A proline sits in a loop of the DUF6933 domain-containing protein, midway along the site considered here. To one side lie a tyrosine and a pair of histidines, and to the other a helical face rich in arginine and tryptophan.

The target sequence: MKRTKIHTTKKLQKLVKKLISTDQNHDSGKLGKWNGTVFYVDRKKCWLLTNGLTKYNVILTDIKASDLTNIDSIFKESFFGQLVYDGIITDFEKLDLIIGQLEFLPTDNDRKTTGYQNHRLRDLDWWKYEFGSLENMPIKDLTNRLNTSPIHIGKGHKTSDYTDSIKEMEKLLAE

The starting design, a 63-residue helical minibinder: MMEDLREFFMKNKSKIKDPEDVVKVFIEAYAELKKKYGEELPEEIYDDLFNEFAFLYQKYVLR

Every structure and outcome here comes from computational prediction, with no experiment behind it. Residues numbered above 100, including that proline, P150, belong to the target, and the rest to the binder. Each variant is built on and compared with the parent, the best design so far.

What does E to H at position 43 do? Predicted binding is reduced. E43, on the binder's third helix, hydrogen-bonds to H157 in the target loop. The histidine finds no lasting partner, which probably explains the loss.

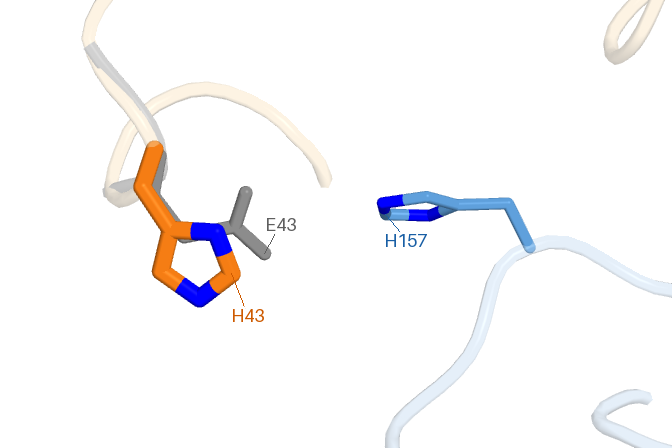
E to H at position 43 beside H157, with the old side chain in gray, the new one in orange and the target in blue. Only one of the repeated predictions is pictured each time, with dashes for its possible hydrogen bonds; only those that persist from model to model count as bonds in the text.

How about Y to H at position 46 with Q to H at position 58? Predicted affinity increases, and this variant becomes the parent. H46 keeps the tyrosine's loop contacts and adds a hydrogen bond to H157. Farther along the third helix, H58 trades a hydrogen bond with the R145 backbone for bonds to D123 and S149. Compact polar rings seem to suit these sites, though either substitution could account for the gain.

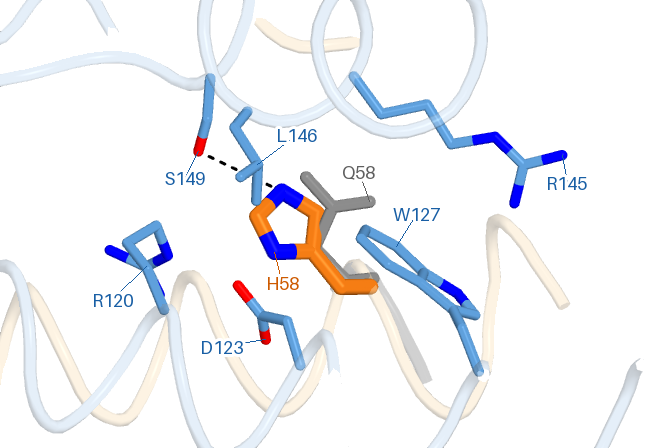
Q to H at position 58, among target residues R120, D123, W127, R145 and S149.

Does V to I at position 22 matter? The variant outperforms in silico and is carried forward. Both side chains rest against P150 from the second helix, and the larger isoleucine may cover its nonpolar ring better. The gain comes even though the new bonds to H157 and S149 lapse.

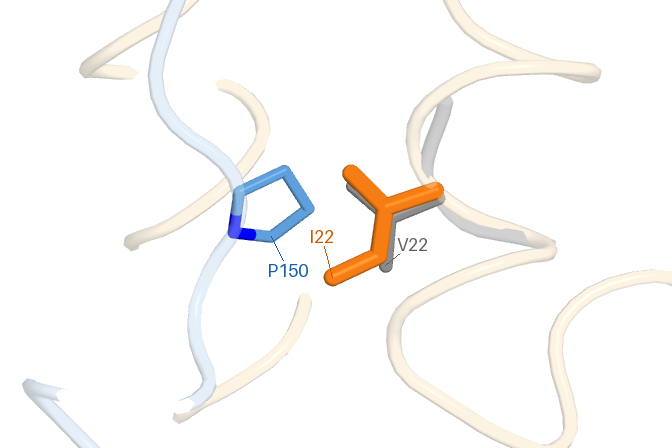
V to I at position 22, next to target P150.

What follows from F to N at position 50? Predicted binding is essentially unchanged, so the parent stays. The phenylalanine lies against P150, I151 and Y162, whereas asparagine hydrogen-bonds to the P150 backbone. That bond, with F26 settling onto Y162, may offset the lost nonpolar contact.

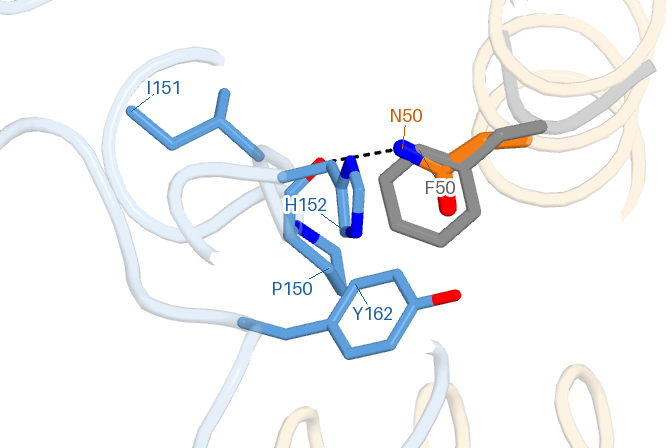
F to N at position 50, with target P150, I151, H152 and Y162.

And F to M at position 26 with E to D at position 43? Predicted affinity decreases sharply. F26 only grazes Y162, while E43 hydrogen-bonds to H152 and H157, and neither replacement holds a steady contact with the target. Aspartate may be too short to reach, but the lost aromatic ring could matter too.

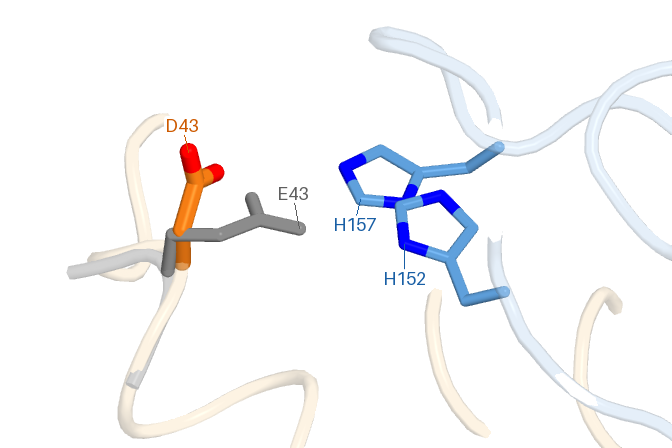
E to D at position 43, near target H152 and H157.

What about F to D at position 26 alone? This is expected to be a much weaker binder. Aspartate gains a hydrogen bond to Y162, but H46 no longer presses against that ring, and E43 leaves its histidine partners for K112. Phenylalanine probably supports the surrounding structure in a way a small, charged residue cannot.

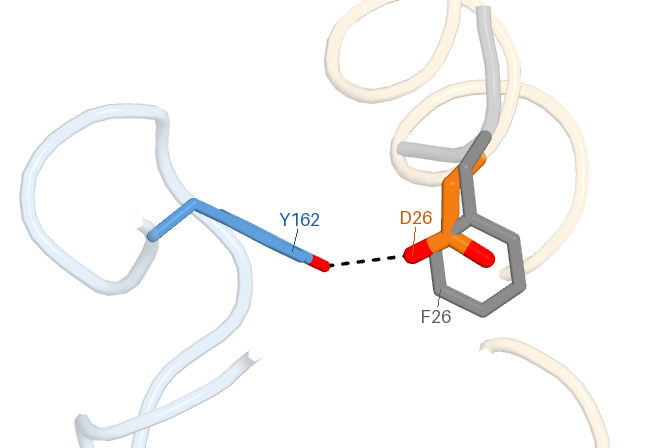
F to D at position 26, beside target Y162.

How do H to F at position 46 and K to V at position 59 fare? The calculation strongly disfavors them. F46 still meets H152 and H157 but cannot hydrogen-bond to Y162, and E43 loses its bonds to the loop. Valine touches W126 as lysine does, so position 46 is the likelier cause, though it is not isolated.

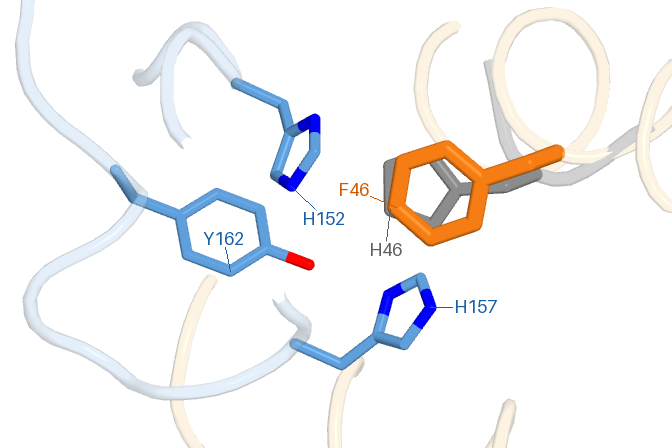
H to F at position 46, with target H152, H157 and Y162.

What happens with P to L at position 19 and I to S at position 27? The variant underperforms in silico. Leucine keeps the contact with T148 and adds P150. Serine, however, gives up isoleucine's hold on K158, T159 and Y162 and merely brushes H157, a loss that plausibly outweighs the addition.

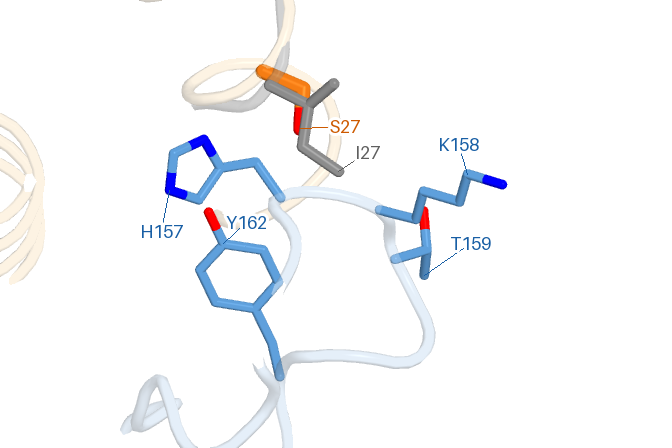
I to S at position 27, near target H157, K158, T159 and Y162.

What of F to Y at position 50 with H to W at position 58? Predicted binding is greatly reduced. Y50 bonds to the P150 backbone but loses I151, and W58 lies against W127 and R145 without histidine's bond to D123. The salt bridge from D47 to K112 also disappears, suggesting that the added bulk shifts the binder.

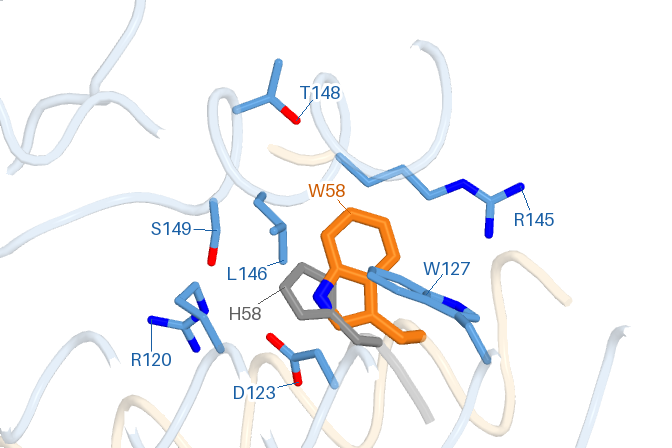
H to W at position 58, among target residues including D123, W127 and R145.

How does A to I at position 54 compare? Predicted affinity decreases. Alanine scarcely reaches R120 and S149, while isoleucine contacts both and P150 as well. Nearby hydrogen bonds rearrange and E43 loses H152, so crowding is possible, but the contacts give no clear explanation.

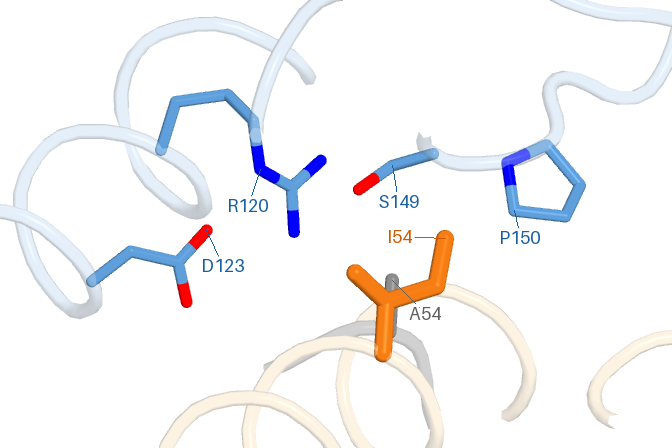
A to I at position 54, with target R120, D123, S149 and P150.

And V to Y at position 23 with A to D at position 54? The pair underperforms by a wide margin in silico. Y23 keeps valine's partners, P150, T159 and Y162. D54 forms a salt bridge with R120 and a hydrogen bond to S149, but sits close to the negatively charged D123. Repulsion there, or the tyrosine's bulk, may be responsible.

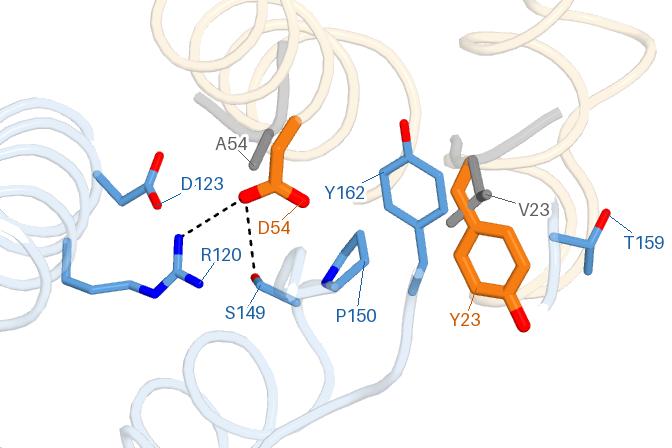
V to Y at position 23 and A to D at position 54, with target R120, D123, S149, P150, T159 and Y162.

What comes of E to Q at position 44 and F to E at position 55? Predicted affinity holds about level, and neither is kept. Position 44 loses only a glancing contact with R111. E55 exchanges phenylalanine's contact with D123 for a salt bridge to R122 and a hydrogen bond to H119, apparently a fair trade on this polar face.

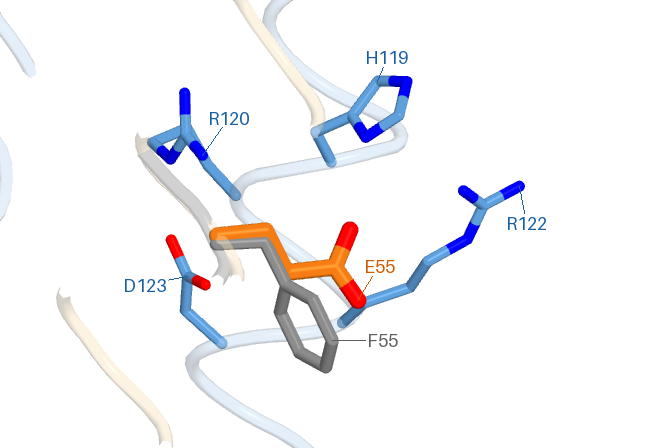
F to E at position 55, facing target H119, R120, R122 and D123.

How about I to L at position 22 with F to L at position 50? Predicted binding is improved, making this the new parent. L22 stays on P150, and L50 keeps P150, I151 and Y162. Elsewhere F26 meets Y162, D47 meets Y116 and D48 meets H119. One or both leucines may let the helices seat more closely.

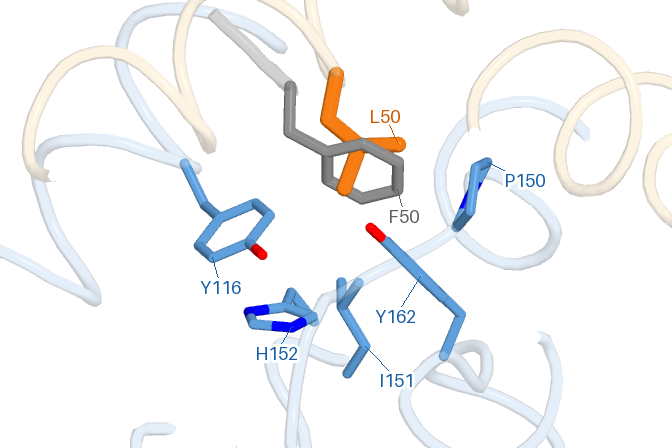
F to L at position 50, with target Y116, P150, I151, H152 and Y162.

Do Y to L at position 30 and E to D at position 52 make a difference? Predicted binding is about the same, and the parent stands. Leucine still leans on H157 and aspartate preserves the salt bridge to R122, so each seems able to do its predecessor's job.

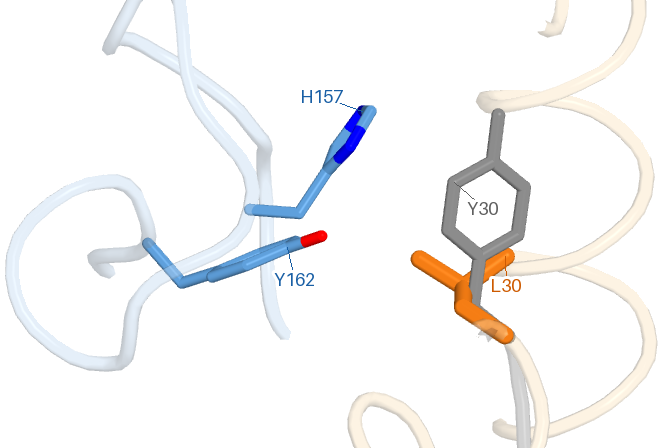
Y to L at position 30, near target H157 and Y162.

What do E to W at position 52 and H to D at position 58 bring? The variant is expected to be a weaker binder. W52 lies against H119 and R122 but forfeits the salt bridge. D58 loses histidine's hydrogen bonds to D123, S149 and the R145 backbone, and puts a like charge beside D123. Either change could be costly.

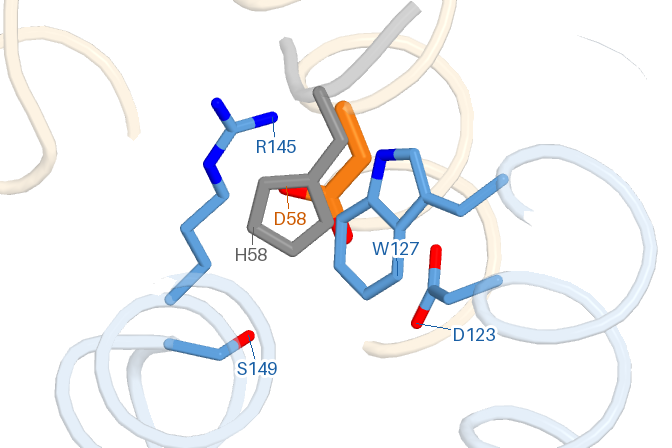
H to D at position 58, with target D123, W127, R145 and S149.

What about F to L at position 26 with Y to A at position 30? Predicted affinity decreases steeply. Leucine still touches Y162, but alanine cannot reach H157. Shrinking both side chains may also loosen the binder's own core.

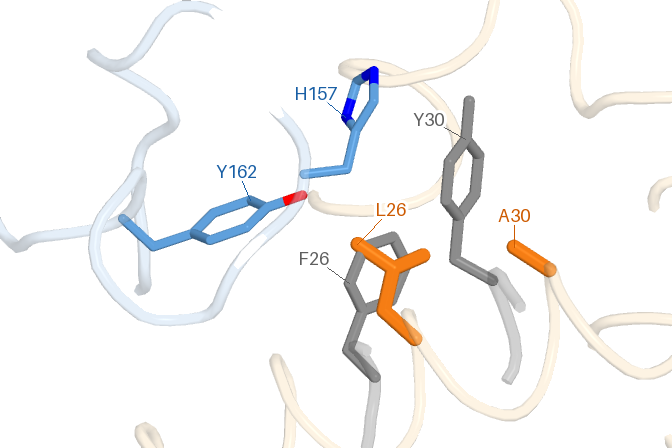
F to L at position 26 and Y to A at position 30, beside target H157 and Y162.

How do I to T at position 27 and N to Y at position 51 fare? The calculation shows no clear preference, so the parent is retained. Threonine loses K158 but keeps T159 and Y162. Y51 keeps asparagine's contacts with Y116 and H119 and has a backbone hydrogen bond with R120. These may be enough to cushion the loss of D47's salt bridge.

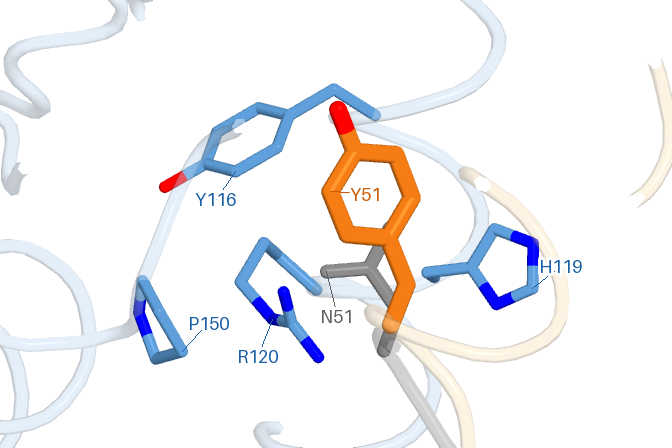
N to Y at position 51, with target Y116, H119, R120 and P150.

The best design overall carries L22, H46, L50 and H58. It is predicted to bind far better than the start, with a confidently modelled interface.

Its sequence: MMEDLREFFMKNKSKIKDPEDLVKVFIEAYAELKKKYGEELPEEIHDDLLNEFAFLYHKYVLR

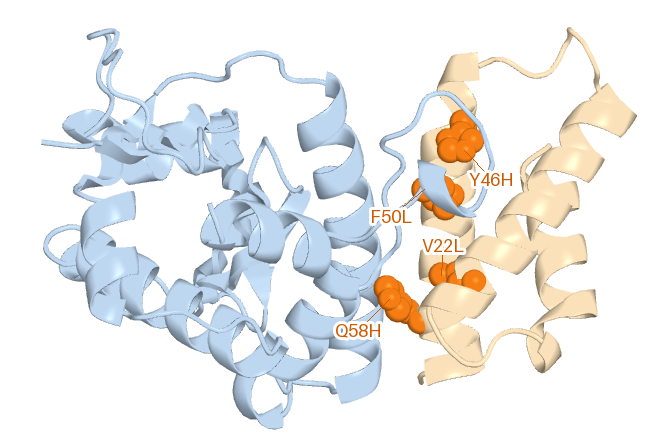
The final complex, with the target in pale blue, the binder in pale orange and the side chains that differ from the start as orange spheres.

Around the target's P150 and Y162, the predictions favor a nonpolar cover of moderate size, made of L22, V23, I27 and L50 and backed by F26. Beside H152 and H157 they favor a ring that can hydrogen-bond at position 46 and a side chain long enough to reach at position 30. Glutamate is preferred at position 43, although it has no steady target contact in the final model. On the helical face, H58 supplies hydrogen bonds around D123 and S149, while acids at positions 47 and 52 pair with K112 and R122.

The calculations disfavor aspartate at position 26 and a branched residue in place of A54. Judging from paired substitutions only, they also argue against an acid at position 54 or 58 near D123, very small side chains at 27 and 30, and extra aromatic bulk at 23, 50 and 58.